Designing a minibinder against a VOC domain-containing protein

How does a small helical protein hold on to a surface where charged, polar and oily groups sit side by side? That is the problem posed by this site on a VOC domain-containing protein, a stretch of beta strands and loops. Covering a polar group takes away its water, so a binder has to match the chemistry as well as the shape.

Target sequence: MSVLFRVELYAKDIKKSLTFYQDIVGLELFGRNEQCLRFNYDCFSLLVTSEAVLDDDHYFNSRAKSDVKGNGFELIVVVDRLEEVYQRCLDHDLLIEEEVETYPWGMRGFKVADPDGYFIRITSE

Starting binder, 63 residues: RPRISPEERERAIRELKEEAARAKSREEFLAIANAFFDYFSSFGNFDKYDFFNLIDRLFEAFQ

Predicted structure:
Amino acid sequence: MSVLFRVELYAKDIKKSLTFYQDIVGLELFGRNEQCLRFNYDCFSLLVTSEAVLDDDHYFNSRAKSDVKGNGFELIVVVDRLEEVYQRCLDHDLLIEEEVETYPWGMRGFKVADPDGYFIRITSE
Amino acid sequence: RPRISPEERERAIRELKEEAARAKSREEFLAIANAFFDYFSSFGNFDKYDFFNLIDRLFEAFQ
């Protein structure tokens, strides 16, 4: 299936991003170099790019390097084993922004921030 | 960073396509793609989105 959507996040340290998205959340790395990580799922691609690649005059520089990143959106990741992801978050000393809760329809979820402050909601099916 | 010439770019893309076509597993395909990602990203006139489009097409054909 062709990629239809890309979301690109800018990170201060993509090594920390890799630990978070691959080792903690459990996403499978599709590609990388010294400056960029790529996680592909069907038509969706998540890019995590070092903010250092942006020159001071790049049109996106101030947004990418903002003190508060990701205003007005969050990524929602559905996982098979929510409790395992939650435990890995704790094992890496991540702050749980919202504890696990059960919604009226049975879905469960919690919220963390990635290393750069992007909000990630981890949910069960 | 140095600039890649159009001739070297065409040569390297051809080599990427040939190596990707010989890949026997997802792991082998991704190792090839990442090696070329590293190579192309060393040039100042590299466009990573064009590269990602190419890799995605090659991976689709690989499967």

Every structure and binding effect described here is computed, with nothing measured.

The binder meets the site with its second and third helices. Helix 2 runs along the target from Glu28 to Cys36, while helix 3 faces target residues including Arg6, Glu8, Phe30 and Arg38. Each round makes one change to the binder and compares the result with the incumbent, the best design so far.

1. Could Asn53Met cost the binder some of its grip on the target? Prediction: Yes, the grip loosens. Asn53, on helix 3, hydrogen-bonds to the target's Arg6. Methionine has no amide to offer that arginine, which may explain the decline, but the variant cannot be placed reliably on the target, so its contacts are unknown. The starting design remains the incumbent.

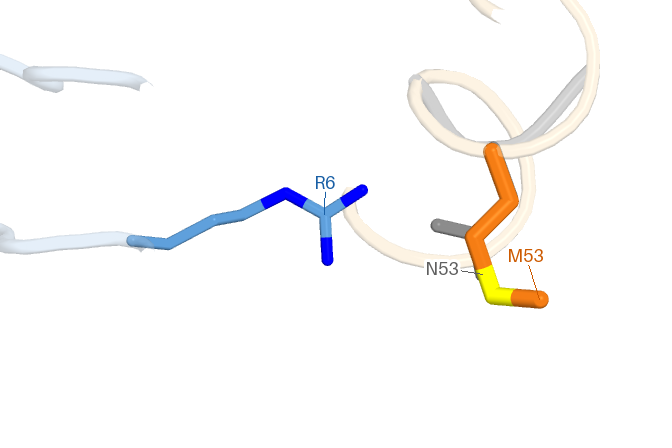
Asn53Met beside target Arg6, with the old side chain in gray, the new one in orange and the target residue in blue. Each close-up shows one of several predicted models, with close polar atoms joined by dashes; the discussion ignores those that don't recur across predictions.

2. Is Leu30Ile a help, a hindrance, or neither for binding? Prediction: Neither, really. Leucine and isoleucine both rest against the target's Phe30 from this helix 2 position, consistent with their similar size and oiliness. Elsewhere, binder Glu60 loses its hydrogen bond to the backbone of target Ser2. With no clear gain, the incumbent keeps its leucine.

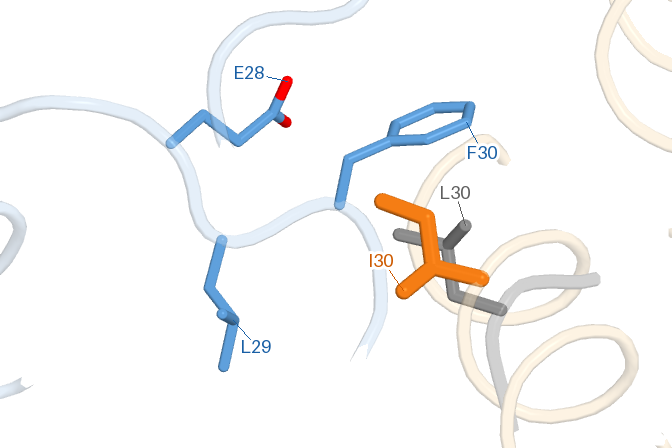
Leu30Ile with target residues Glu28, Leu29 and Phe30.

3. Does Tyr49Glu tend to improve or spoil binding? Prediction: It tends to spoil it. Tyr49, on helix 3, hydrogen-bonds to the target's Glu8 and lies against both that residue and target Leu47. The variant has no dependable bound structure. A likely reason is that glutamate removes the ring and puts a negative charge beside another one. The tyrosine stays.

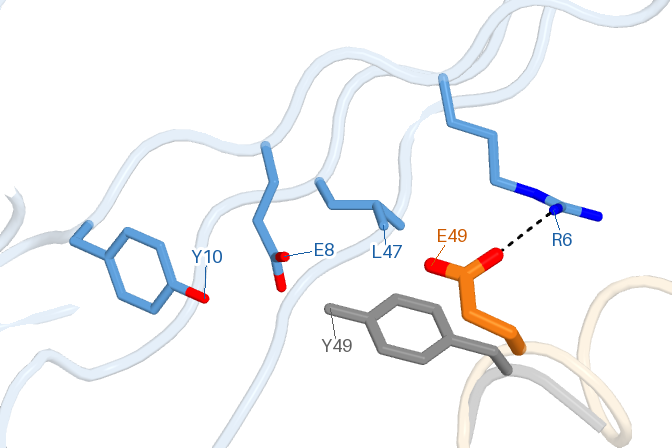
Tyr49Glu with target residues Arg6, Glu8, Tyr10 and Leu47.

4. What is the binding consequence of Ala33Gln? Prediction: Improvement. Ala33, on helix 2, makes no lasting contact with the target. Glutamine reaches across to lie against target Phe30, hydrogen-bonding to that residue's backbone and to target Arg38. An amide can both donate and accept hydrogen bonds, which seems to suit this spot. Although binder Asn34 stops leaning on target Gly31, the variant becomes the incumbent.

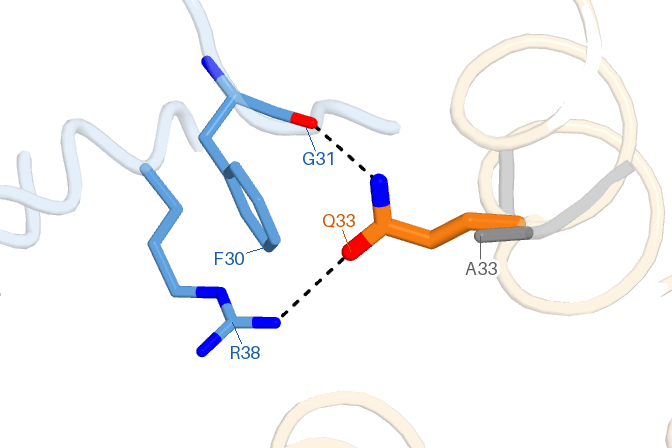
Ala33Gln with target residues Phe30, Gly31 and Arg38.

5. Would you keep Asn34Thr or drop it? Prediction: Drop it; binding suffers. From helix 2, Asn34 hydrogen-bonds to the backbone of the target's Arg32, whereas threonine only grazes that residue. Threonine is polar too, but its hydroxyl sits closer to the helix and probably cannot span the gap.

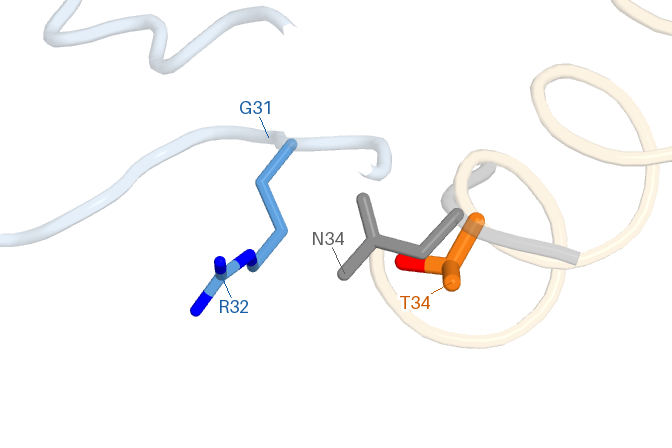
Asn34Thr with target residues Gly31 and Arg32.

6. With Asn34Phe, is binding tightened or loosened? Prediction: Loosened a great deal, by the look of it. The ring lies across target Leu29, Gly31 and Arg32, but the backbone hydrogen bond is gone. Binder Gln33 also stops packing against target Phe30, and binder Asp56 loses its bond to target Asn40. Added surface apparently cannot replace a well-placed amide, and the bulk may disturb the wider fit. Asn34 stays.

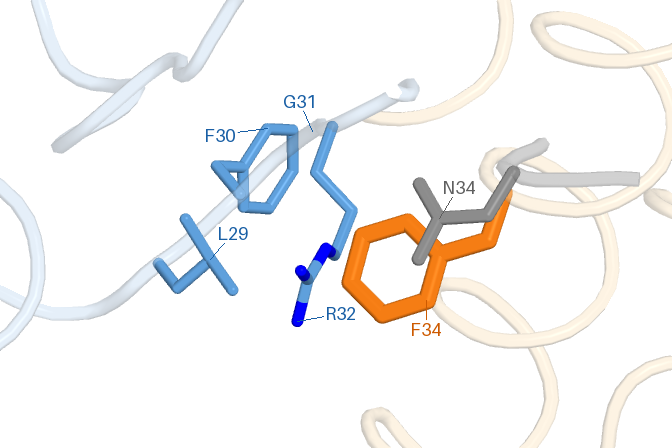
Asn34Phe with target residues Leu29, Phe30, Gly31 and Arg32.

7. Could Asp56Phe cost the binder some of its grip? Prediction: Yes, the grip loosens sharply. Asp56, on helix 3, forms salt bridges with the target's Arg6 and Arg38, hydrogen-bonds to its Asn40 and touches its Val3. No trustworthy arrangement emerges for the variant. An uncharged ring presumably leaves those arginines without their partner, and the change is discarded.

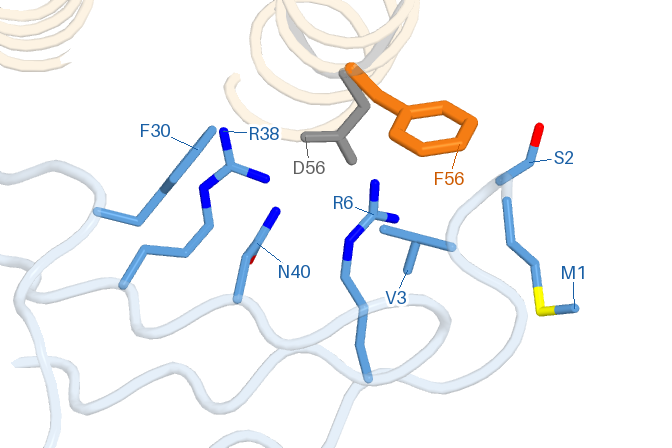
Asp56Phe laid onto the earlier design's pose, with target residues Met1, Ser2, Val3, Arg6, Phe30, Arg38 and Asn40.

8. What is the verdict on Asp56Tyr: a help, a hindrance, or neither? Prediction: A major hindrance. Tyrosine settles against target Leu4 and keeps none of the aspartate's salt bridges or its hydrogen bond. Its hydroxyl is polar but carries no charge. Taken with the phenylalanine result, this suggests that the position needs a compact acid, so Asp56 stays.

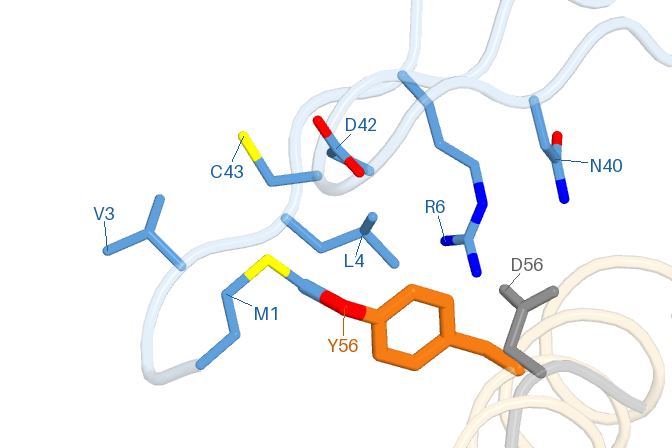
Asp56Tyr with target residues Met1, Val3, Leu4, Arg6, Asn40, Asp42 and Cys43.

9. Is Phe59Met likely to improve binding or spoil it? Prediction: It is likely to spoil it. Phe59, on helix 3, sits against the target's Phe30, and methionine does too. Binder Glu60 even gains contact with target Met1, so the contacts alone do not explain the decline. Perhaps a rigid ring fits the target's ring better than a flexible chain does. The incumbent stands.

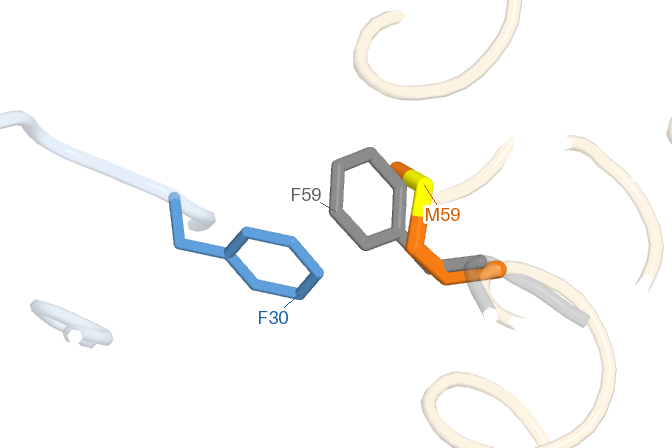
Phe59Met beside target Phe30.

10. Which verdict describes the effect of Phe37His on binding? Prediction: Decline. Phe37, on helix 2, covers the target's Arg32, Asn33 and Cys36. Histidine gains a hydrogen bond to target Asn33 and still rests on it, but lets go of the others. Broad coverage seems to be worth more here than the new polar link, and histidine is passed over.

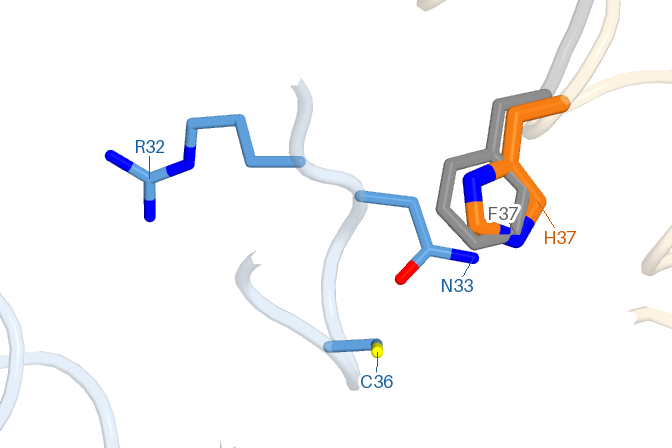
Phe37His with target residues Arg32, Asn33 and Cys36.

11. Should Lys48Val be kept or dropped? Prediction: Drop it; binding suffers badly. Lys48 extends from helix 3 to form a salt bridge with target Glu8 and a hydrogen bond with target Thr49. Short, uncharged valine can supply neither. That is a plausible cause, though the variant's placement is too uncertain to show what it touches.

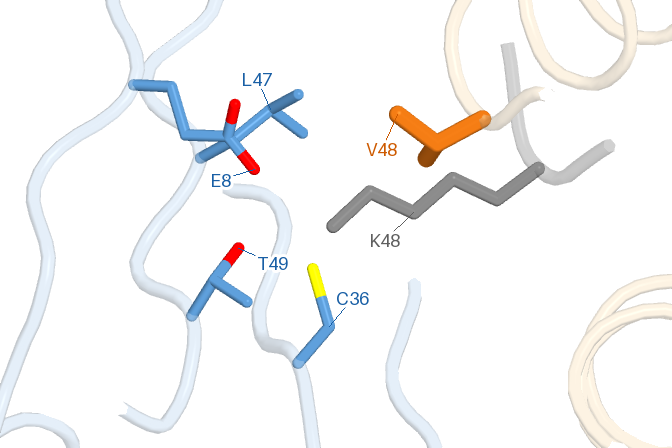
Lys48Val with target residues Glu8, Cys36, Leu47 and Thr49.

12. Does Arg26Asn tighten or loosen binding? Prediction: It appears to loosen it. Arg26, on helix 2, lies along the target's Glu28 and forms a salt bridge with it. Asparagine makes no persistent contact, probably because it lacks both the reach and the positive charge. The arginine is retained.

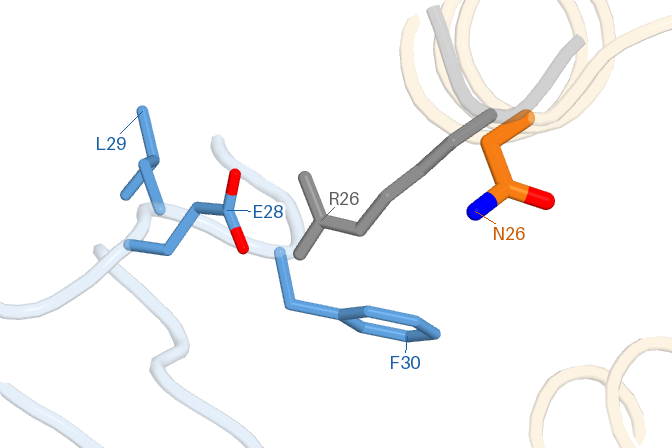
Arg26Asn with target residues Glu28, Leu29 and Phe30.

13. Could Phe59His weaken the binder's grip? Prediction: Yes, the grip loosens. Histidine still meets the target's Phe30, so no lost contact accounts for the result. Since methionine also falls short, the position may need a side chain that is both ring-shaped and hydrophobic. Phe59 stays.

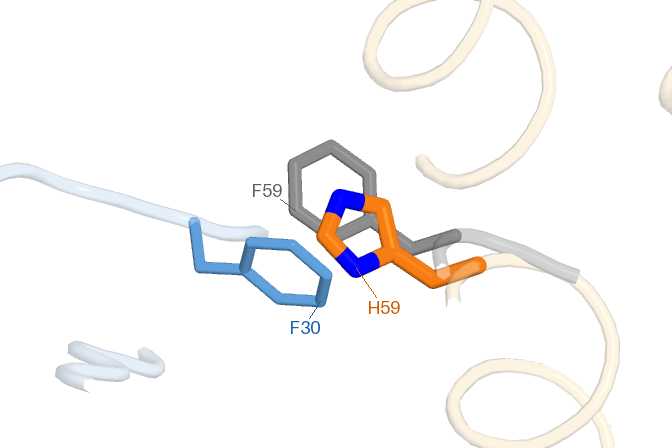
Phe59His beside target Phe30.

14. Is Phe37Ile a help, a hindrance, or neither? Prediction: A serious hindrance. Isoleucine touches target Asn33 but no longer reaches target Arg32 or Cys36. Binder Phe52 picks up contact with that cysteine without rescuing the design. Oiliness alone seems insufficient where a broad, flat side chain lies across the strands, and the incumbent is unchanged.

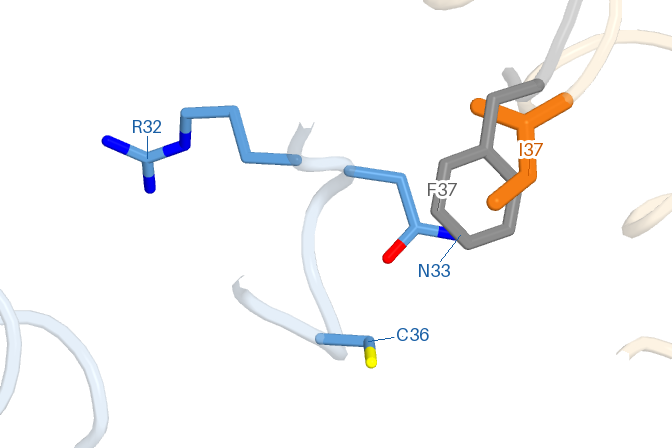
Phe37Ile with target residues Arg32, Asn33 and Cys36.

15. Does Gln33Arg tend to improve or spoil binding? Prediction: It tends to spoil it, and severely. Gln33 hydrogen-bonds to the target's Phe30 backbone and to its Arg38, while the arginine variant finds no convincing position on the target. A longer, positive side chain would be expected to crowd and repel target Arg38, and could not accept a hydrogen bond from it. Glutamine stays.

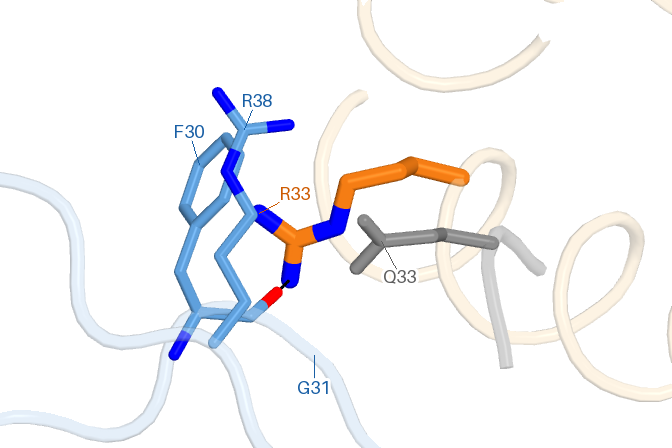
Gln33Arg with target residues Phe30, Gly31 and Arg38.

16. What does Phe37Trp mean for binding? Prediction: Improvement. Tryptophan keeps the contacts with target Arg32, Asn33 and Cys36 and extends to target Gly31 and Arg38. Binder Ser41 loses its hydrogen bond to target Asn33, a cost that the wider ring apparently outweighs. This fits the histidine and isoleucine results, where coverage shrinks and predicted binding falls. The new incumbent carries Ala33Gln/Phe37Trp.

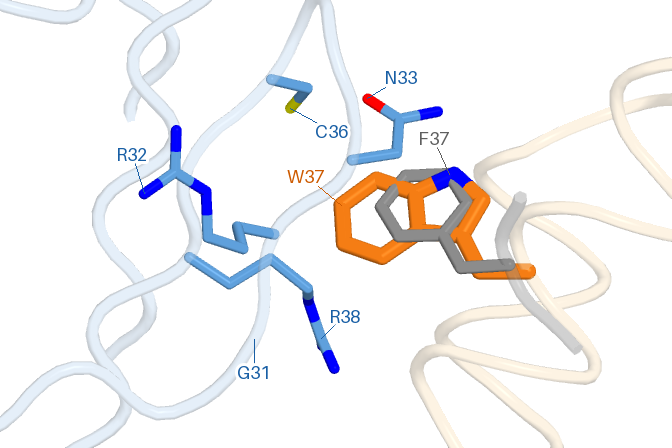
Phe37Trp with target residues Gly31, Arg32, Asn33, Cys36 and Arg38.

17. Would you keep Leu30Val or drop it? Prediction: Keep it; binding improves. Valine rests on the target's Phe30 as leucine does, and binder Arg26 now reaches that residue too. The smaller side chain may make room for its neighbor, which would fit the neutral result for leucine-sized isoleucine, though that comes from an earlier incumbent. Val30 is carried forward.

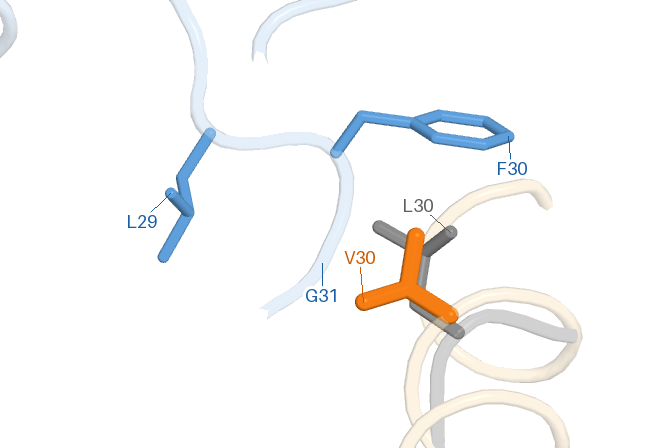
Leu30Val with target residues Leu29, Phe30 and Gly31.

18. With Gln33Val, is binding tightened or loosened? Prediction: Greatly loosened, it seems. Valine has no stable contact with the target, giving up glutamine's packing on target Phe30 and its hydrogen bonds. Binder Asn34 gains packing on target Arg32, and binder Glu60 bonds to the backbone of target Ser2, but these do not make up the difference. Like alanine, valine is probably too short and nonpolar for the job, so Gln33 stays.

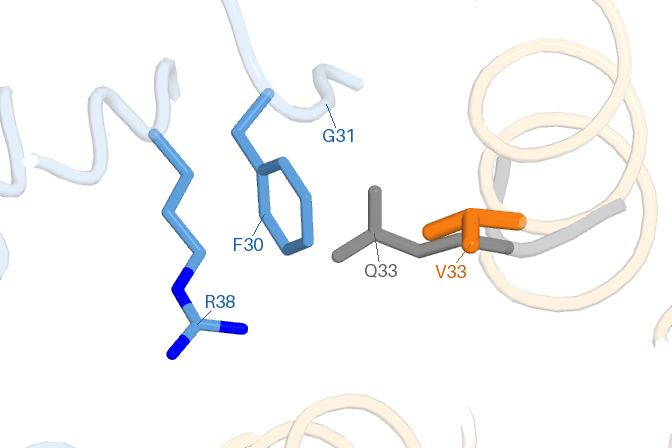
Gln33Val with target residues Phe30, Gly31 and Arg38.

19. Could Phe59Thr cost the binder some of its hold? Prediction: Yes, a great deal of it. Threonine still touches target Phe30, but binder Gln33 loses its hydrogen bond to target Arg38, binder Trp37 comes away from the same arginine, and binder Asp56 leaves target Val3. The large ring may help seat the whole interface, a role that methionine and histidine fill better than small threonine. The change is discarded.

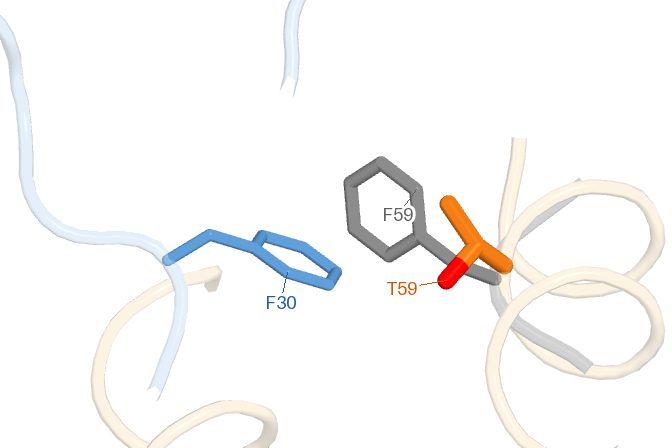
Phe59Thr beside target Phe30.

The best design overall is Leu30Val/Ala33Gln/Phe37Trp, with all its changes on helix 2. It is predicted to bind far better than the starting design, and its interface is modelled with confidence.

Final sequence: RPRISPEERERAIRELKEEAARAKSREEFVAIQNAFWDYFSSFGNFDKYDFFNLIDRLFEAFQ

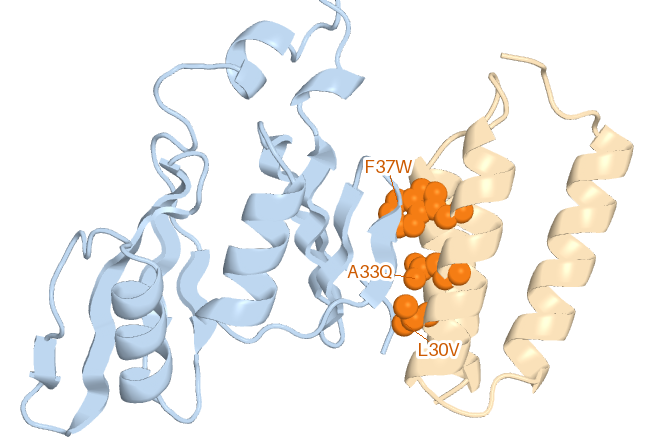
The whole final complex, with the target in pale blue, the binder in pale orange and the Leu30Val/Ala33Gln/Phe37Trp side chains as orange spheres.

What does this target want from a binder? The predictions favor a close fit around its Phe30, which in the final model is surrounded by binder Arg26, Phe29, Val30, Gln33, Ile55 and Phe59. They favor a small hydrophobic side chain at binder position 30 and phenylalanine at 59. At position 37 they favor the broad ring of tryptophan, spread over the neighboring strands.

Around that packing, the predictions favor matched polar partners: binder Gln33 and Asn34 for the target's backbone, binder Arg26 and Lys48 for its Glu28 and Glu8, and binder Asp56 for its Arg6 and Arg38. Binder Tyr49 and Asn53 add hydrogen bonds to target Glu8 and Arg6, respectively. Binder Phe29, Phe52, Ile55 and Glu60 also touch the target, but no round tests their preferences.

The changes to avoid, on these predictions, are shrinking the rings at binder positions 37 and 59, placing a charge beside a like charge on the target, and trading a salt bridge or backbone hydrogen bond for a side chain that is too short to reach or offers only bulk.